Interviewer: The target is DNA-directed RNA polymerase subunit omega from Planctomycetota.

Target sequence: MEELKEEYIINKVGGRFKLSTLIQKRLVALNAGSRPLVTIASENKMEIVLEEIKQDKIHLDMSNEVRITGEGEGGQFFDDFGGDL

Starting nanobody, numbered sequentially along the chain: QVQLQESGGGLVQPGGSLRLSCAASGRTSSIYEDGWFRQAPGKGREFVASIFSPLGLTDYTDSVKGRFTISRDNAKNTMYLQMNNLKPEDTATYYCARWNFFSLSRSESAVDHWGQGTQVTVSS

Modelled complex:
């Protein structure tokens, strides 16, 4: 189990802390070479992450992991393979 | 450098309204959050409202929710605080402020840039 660093402070600011965590983790991923999920005129990684959030491309799950919105869900994966699974 | 300039303070009767403006100049950044603090005599500067413009996020201290509205005109690089239904308890020097969104702190010690302050007095 991962211990959330914000568990004792941020419970009263839940939405903003989660948003800050999402942005920071996504920036780390982009700096490590992950592919941007949007195309914008800027190469500024912060601007890329903000656009990804505006377009609802990423979210933070309950374990504070960055997820691509709509990806990796069992139902969607199952549907994509036409019932073979 | 960032410079912040407030305007719009004054004397108003209880129940009245004022709109404060904060004109910003200098370097911009997508990590800035802007907002308002206020200071009553004998007290520290306390958080009033904030706006994180890149995502349109606003927040307010409980005592002003429903009465104050923060907004921003990005073309004019100007932030506003519309204050309605003013009460004597709102009397204070109001400061616009700019800080790093990721500080997540509502403390005055987290503020990177302050305006000079504008007086709001709510009195009969």
């Amino acid at each position: 189990m991962e211990e959330l660093k914000e568990e004792y402070i941020i419970n009263k600011v839940g939405g903003r802390f989660k948003l800050s965590t999402l942005i920071q983790k996504r920036l780390v991923a982009l700096n490590a070479g992950s592919r941007p999920l949007v195309t914008i005129a800027s190469e500024n990684k912060m601007e890329i992450v903000l656009e990804e959030i505006k377009q609802d491309k990423i979210h933070l799950d309950m374990s504070n992991e960055v997820r691509i919105t709509g990806e990796g869900e069992g139902g969607q994966f199952f549907d994509d393979f036409g019932g073979d699974l | 450098q960032v410079q912040l300039q407030e305007s719009g303070g004054g004397l108003v009767q209880p129940g009245g309204s004022l709109r404060l403006s904060c004109a910003a100049s200098g370097r911009t950044s997508s990590i800035y959050e802007d907002g308002w603090f206020r200071q009553a005599p004998g007290k520290g500067r306390e958080f009033v409202a904030s706006i994180f413009s890149p995502l349109g996020l606003t927040d307010y201290t409980d005592s002003v929710k429903g009465r104050f509205t923060i907004s921003r005109d990005n073309a004019k690089n100007t932030m506003y605080l519309q204050m309605n239904n003013l009460k004597p308890e709102d009397t204070a020097t109001y400061y616009c402020a700019r800080w790093n969104f990721f500080s997540l702190s509502r403390s005055e010690s987290a503020v990177d840039h302050w305006g000079q302050g504008t007086q709001v007095t709510v009195s009969s």

Designer: The structures and outcomes here are all model predictions, untested by experiment.

Interviewer: What does the first trial, Leu55→Phe + Phe102→Leu in the binder, do?

Designer: It ranks about level with the start, which remains the template. In CDR2, Phe55 covers target Leu19, Leu50, Ile53 and Lys54, as leucine does. In CDR3, the smaller Leu102 keeps target Ser20, Ile23 and Gln24 but loses Met46. Binder Phe101 gains target Ile23 while binder Phe52 leaves Leu50, so gains and losses may cancel.

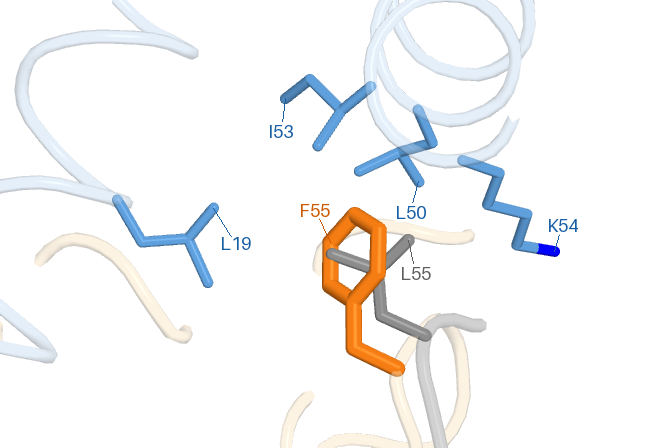
Leu55→Phe beside target Leu19, Leu50, Ile53 and Lys54, with the old side chain gray, the new one orange and target residues blue. Each close-up shows one of several predicted models, with close polar atoms joined by dashes; the description keeps to bonds found in a majority of the models.

Interviewer: And Pro54→Val + Phe101→Asp?

Designer: That ranks far worse, with no reliable docking. In CDR2, Pro54 rests on target Leu50 and its backbone hydrogen-bonds to Lys54. In CDR3, Phe101 covers target Leu19 and Ser20. Valine may loosen the loop, and aspartate brings charge to a greasy spot.

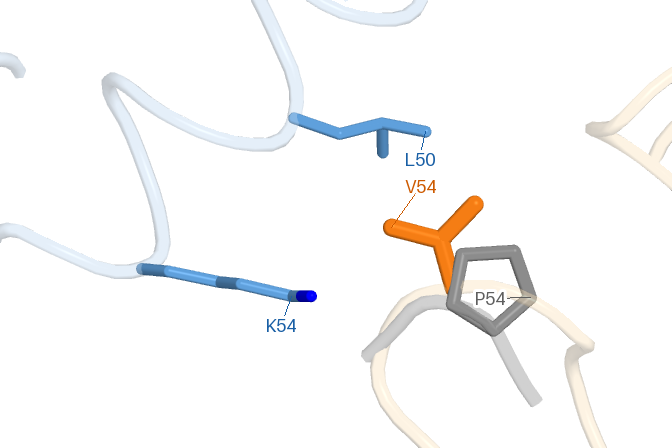
Pro54→Val, overlaid on the template's pose, with target Leu50 and Lys54.

Interviewer: What about Ile31→Leu + Phe101→Pro?

Designer: It comes out far behind in the prediction, and the binder's placement becomes uncertain. Ile31, in CDR1, only grazes target Met46. I suspect proline more, since it removes the ring against target Leu19 and constrains the CDR3 backbone.

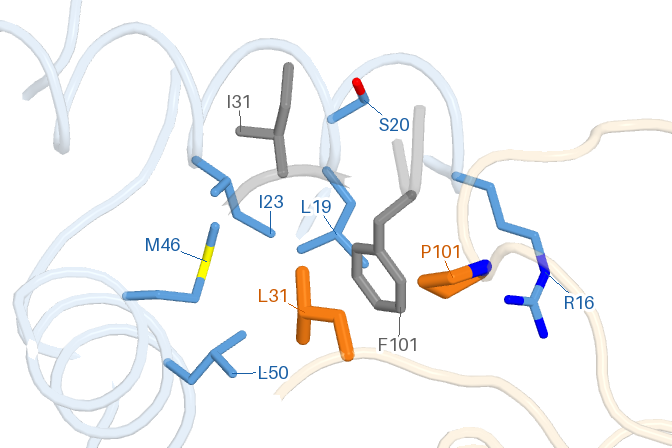
Phe101→Pro + Ile31→Leu with target Leu19, Ser20 and Met46.

Interviewer: How does Leu57→His + Phe101→Tyr fare?

Designer: It is expected to hurt badly, leaving no trustworthy pose. Leu57 in CDR2 brushes target Arg16 and Leu19. Both mutations add polarity near that leucine, where a tyrosine hydroxyl or histidine ring might lack a partner.

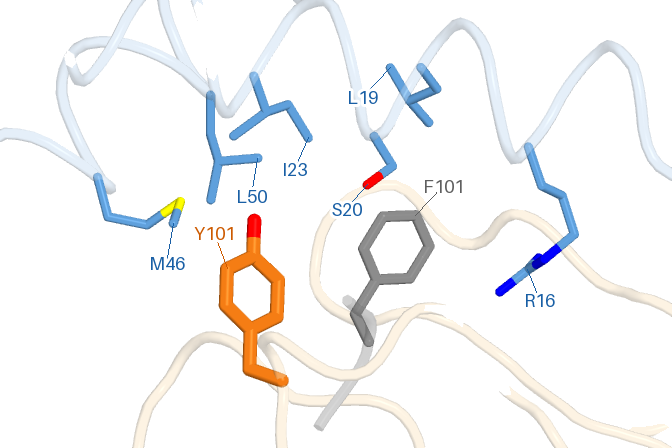
Phe101→Tyr, overlaid on the template's pose, with target Arg16, Leu19 and Ser20.

Interviewer: Next is Leu104→Gly + Arg106→Met, both in CDR3.

Designer: This ranks worse. Leu104 lies against target Phe17 and Ser20, and glycine holds no lasting contact. Methionine replaces a positive charge near target Arg16 with nonpolar contact. That looks favorable, so the lost leucine is the likelier cost.

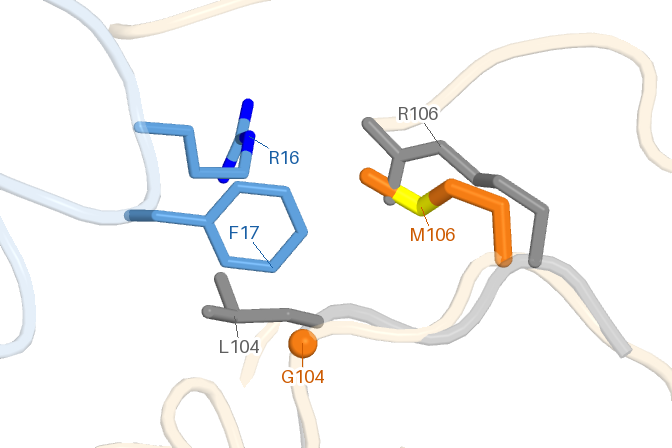
Leu104→Gly + Arg106→Met with target Arg16 and Phe17, the old binder overlaid on the new pose.

Interviewer: What happens with Phe52→Asp + Leu55→Trp in CDR2?

Designer: It is expected to be a much weaker binder, with no settled pose. Aspartate replaces a ring touching target Leu50 with a charge, and tryptophan may be too bulky between target Leu19, Leu50 and Ile53.

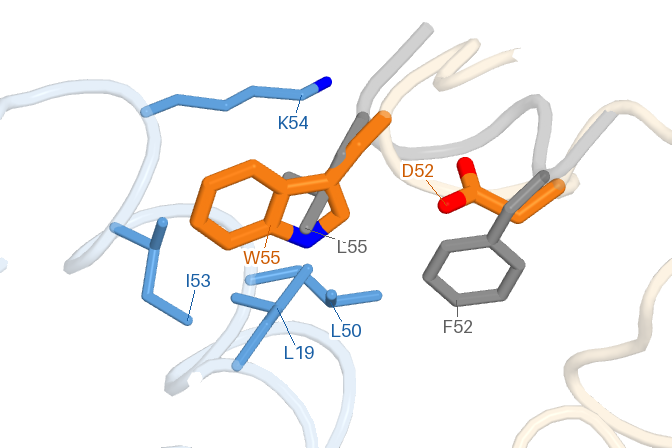
Leu55→Trp + Phe52→Asp, overlaid on the template's pose, with target Leu19, Leu50, Ile53 and Lys54.

Interviewer: And Phe101→Leu + Arg106→Lys?

Designer: The pair ranks far worse and cannot be placed with confidence. Lysine keeps the positive charge that faces target Arg16. Leucine stays hydrophobic but may not cover target Leu19 and Ser20 as the flat ring does.

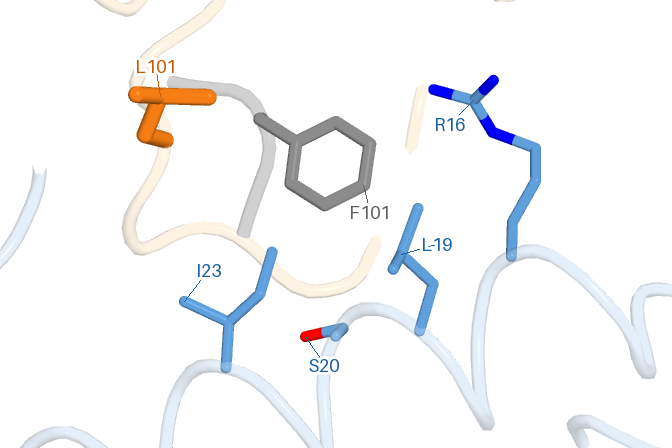
Phe101→Leu, overlaid on the template's pose, with target Leu19, Ser20 and Ile23.

Interviewer: What does Leu55→Gln + Leu104→Asn give?

Designer: It falls far behind in the prediction, without a dependable docking. One leucine faces the target's Leu19, Leu50 and Ile53, the other its Phe17. Amides prefer water or hydrogen-bond partners, so they probably suit these oily surfaces poorly.

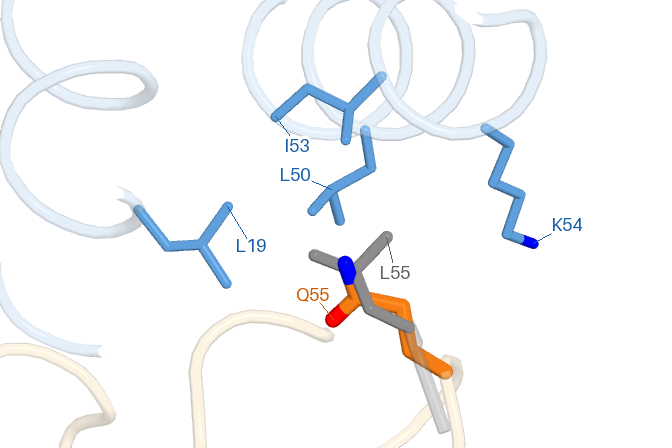
Leu55→Gln, overlaid on the template's pose, with target Leu19, Leu50, Ile53 and Lys54.

Interviewer: How about Tyr32→Asp + Arg106→Phe?

Designer: This ranks better and becomes the template. Position 32 in CDR1 makes no stable target contact before or after. Phe106 lies against target Arg16, and binder Asp59 gains a salt bridge to that arginine. Trading repulsion for a ring, which suits arginine's flat charged group, is the plausible cause, though Asp32 could contribute indirectly.

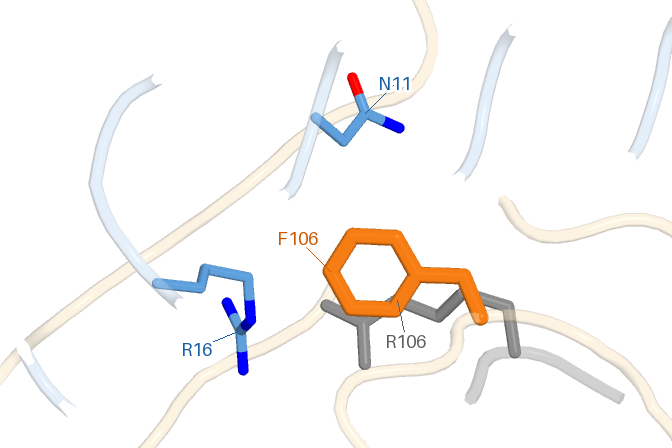
Arg106→Phe with target Asn11 and Arg16.

Interviewer: What follows from Ser30→Leu + Leu55→Met?

Designer: It is expected to help, and both mutations join the template. In CDR1, serine only skims target Met46, Glu47 and Leu50, whereas leucine settles against them, probably burying more nonpolar surface. Flexible Met55 keeps its predecessor's partners, and binder Phe52 shifts from target Leu50 to Leu19.

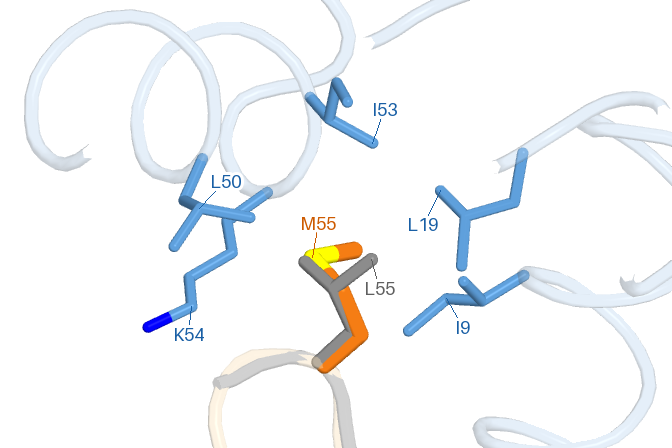
Leu55→Met with target Leu19, Leu50, Ile53 and Lys54, the old binder overlaid on the new pose.

Interviewer: Then Leu30→Ser + Phe106→Tyr?

Designer: It ranks far worse. Ser30 scarcely reaches target Met46 and Leu50. Tyr106 hydrogen-bonds to target Arg16, but binder Asp59 loses its salt bridge, and binder Phe52 and Met55 leave target Leu19. The new bond apparently cannot offset those losses.

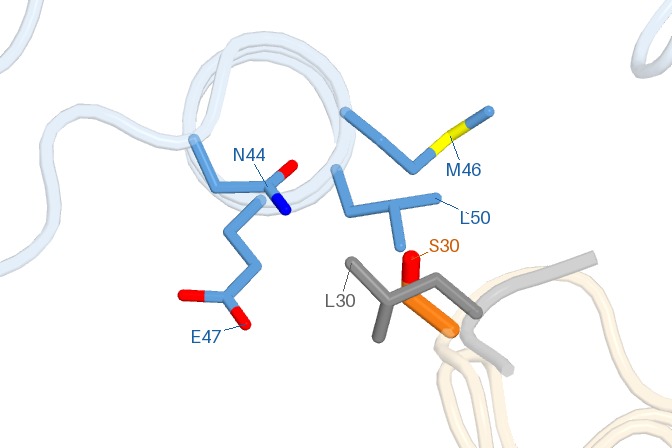
Leu30→Ser with target Met46, Glu47 and Leu50.

Interviewer: What about Ser50→Gly + Asp59→Ile in CDR2?

Designer: It is expected to hurt greatly, and no clear pose emerges. Ser50 lightly touches target Arg16 and Asp59 pairs with its charge. Removing both polar groups may leave the arginine poorly accommodated, or glycine may destabilize the binder locally.

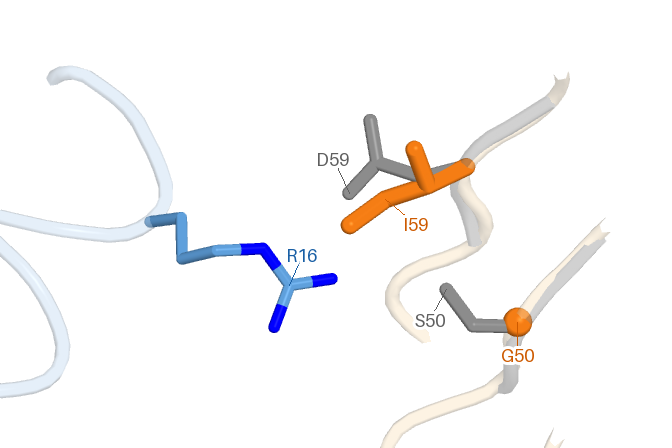
Asp59→Ile + Ser50→Gly, overlaid on the template's pose, with target Arg16.

Interviewer: And Ile31→Tyr + Asp59→Val?

Designer: It comes out roughly even, so the template stays. Tyr31 makes fuller contact with target Met46, while Val59 gives up the salt bridge and only brushes target Arg16. Either the effects cancel or that bridge matters little by itself.

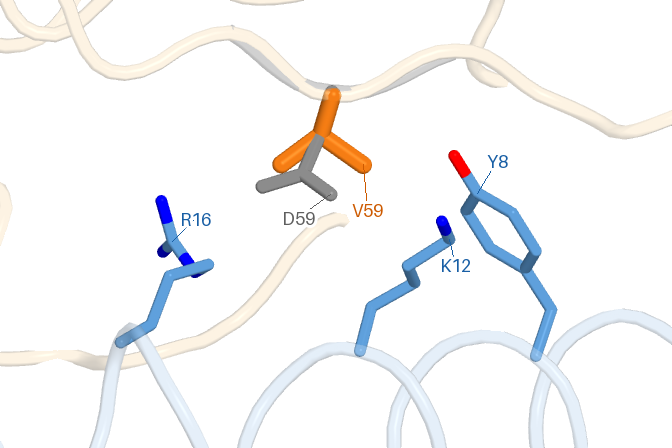
Asp59→Val with target Tyr8, Lys12 and Arg16, the old binder overlaid on the new pose.

Interviewer: How does Leu30→Val + Phe102→Glu do?

Designer: It is expected to be a far weaker binder, with its position unresolved. Valine has less reach toward target Met46 and Leu50. Glutamate puts a charge where the ring covers target Ile23 and Met46, which is probably the heavier penalty.

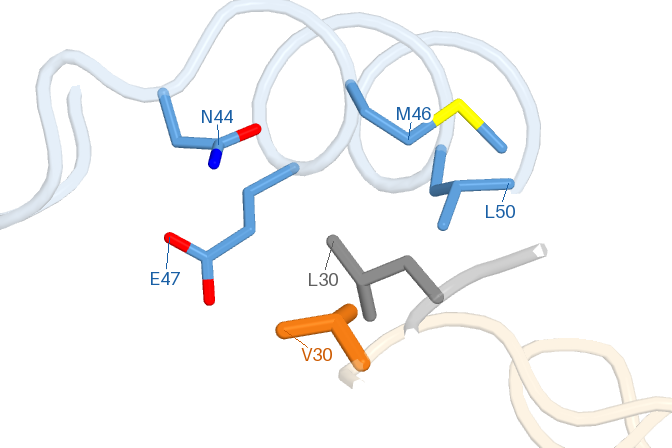
Leu30→Val, overlaid on the template's pose, with target Met46, Glu47 and Leu50.

Interviewer: What of Ile31→Ser + Ser103→Thr?

Designer: It comes out ahead in the prediction and is the new template. Position 31 still just grazes target Met46, and position 103 in CDR3 has no persistent target contact either way. The contacts don't explain the gain.

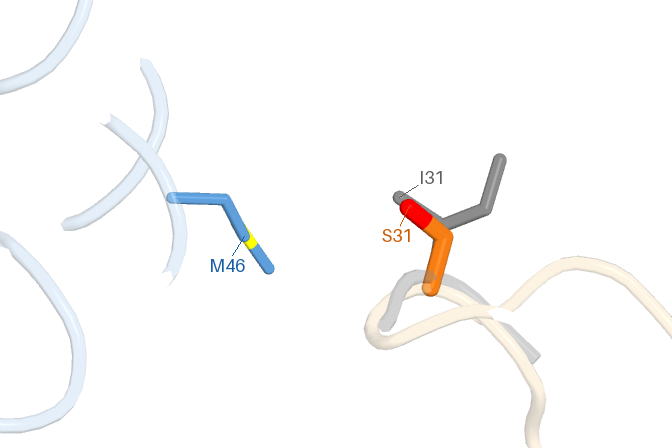
Ile31→Ser with target Met46.

Interviewer: And Ser50→Asp + Phe52→Tyr?

Designer: That ranks far worse. Ser50, which now hydrogen-bonds to target Arg16, gives way to a salt bridge, and Tyr52 keeps the contact with target Leu19. Binder Pro54, however, loses target Leu50. Burying the extra charge or hydroxyl may cost more than the bridge returns.

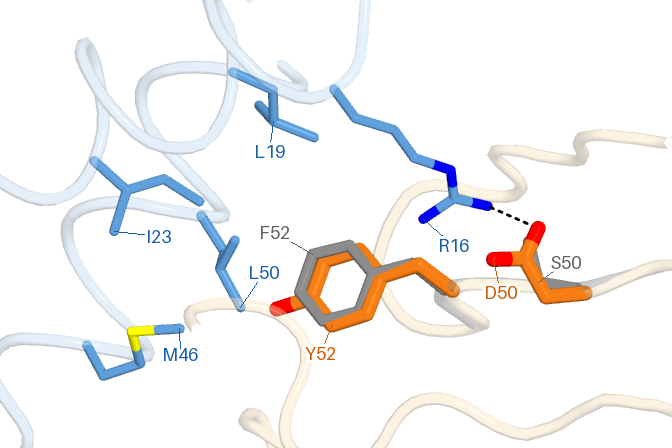
Phe52→Tyr + Ser50→Asp with target Arg16, Leu19 and Leu50.

Interviewer: What does Phe101→Asn + Phe106→Glu do?

Designer: It lands far behind in the prediction, with no convincing pose. Both rings lie against target Arg16 in this template, and Phe101 also covers Leu19 and Ser20. Glutamate could attract the arginine, but that seemingly cannot replace the lost aromatic surface.

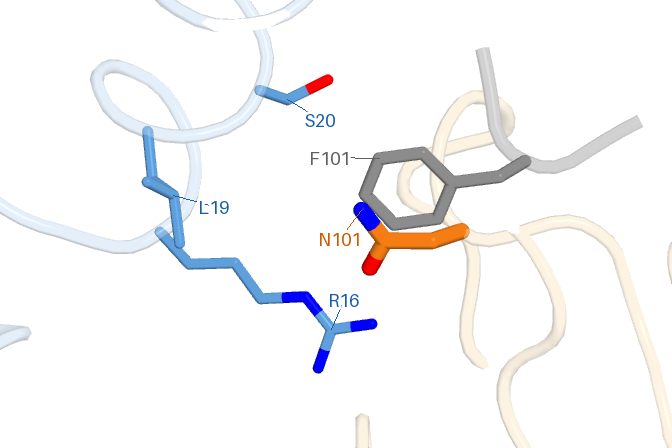
Phe101→Asn with target Arg16, Leu19 and Ser20.

Interviewer: And Phe102→Tyr + Phe106→Tyr?

Designer: It is expected to hurt a great deal. Tyr102 keeps target Ser20, Ile23 and Gln24 but loses Met46. Tyr106 touches and hydrogen-bonds to target Arg16, while binder Asp59 loses its bridge, as in the other Tyr106 variant. The hydroxyl may disturb the arginine's arrangement.

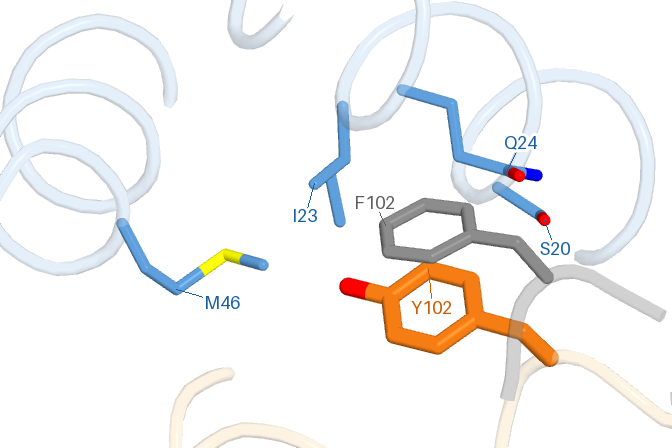
Phe102→Tyr with target Ser20, Ile23, Gln24 and Met46.

Interviewer: Which design is best overall?

Designer: The template carrying Ser30→Leu + Ile31→Ser + Tyr32→Asp + Leu55→Met + Ser103→Thr + Arg106→Phe. It ranks far better than the start, and its predicted interface is moderately confident.

Final sequence: QVQLQESGGGLVQPGGSLRLSCAASGRTSLSDEDGWFRQAPGKGREFVASIFSPMGLTDYTDSVKGRFTISRDNAKNTMYLQMNNLKPEDTATYYCARWNFFTLSFSESAVDHWGQGTQVTVSS

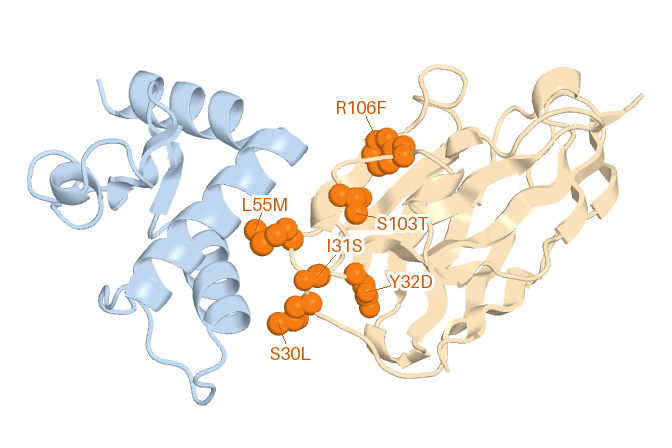
The final complex, target pale blue and binder pale orange, with side chains that differ from the start as orange spheres.

Interviewer: What does this target want from a binder?

Designer: The predictions favor hydrophobic cover for its helices, although paired mutations leave each position's share uncertain. That means binder Leu30 against target Met46 and Leu50, Phe52 against Leu19, Pro54 against Leu50, and methionine or a similar nonpolar residue at 55 against Leu19, Leu50 and Ile53. In CDR3, they favor Phe101 over target Leu19 and Ser20, Phe102 over Ile23 and Met46, and Leu104 beside Phe17. Every variant replacing Phe101 ranks far worse.

Around target Arg16, they favor an uncharged ring, binder Phe106, together with polar partners: salt bridges from Glu33 and the possibly dispensable Asp59, and a hydrogen bond from Ser50. They argue against positive charge near that arginine, polar or charged groups on the hydrophobic patches, and tyrosine in place of the interface phenylalanines, even when it adds a hydrogen bond.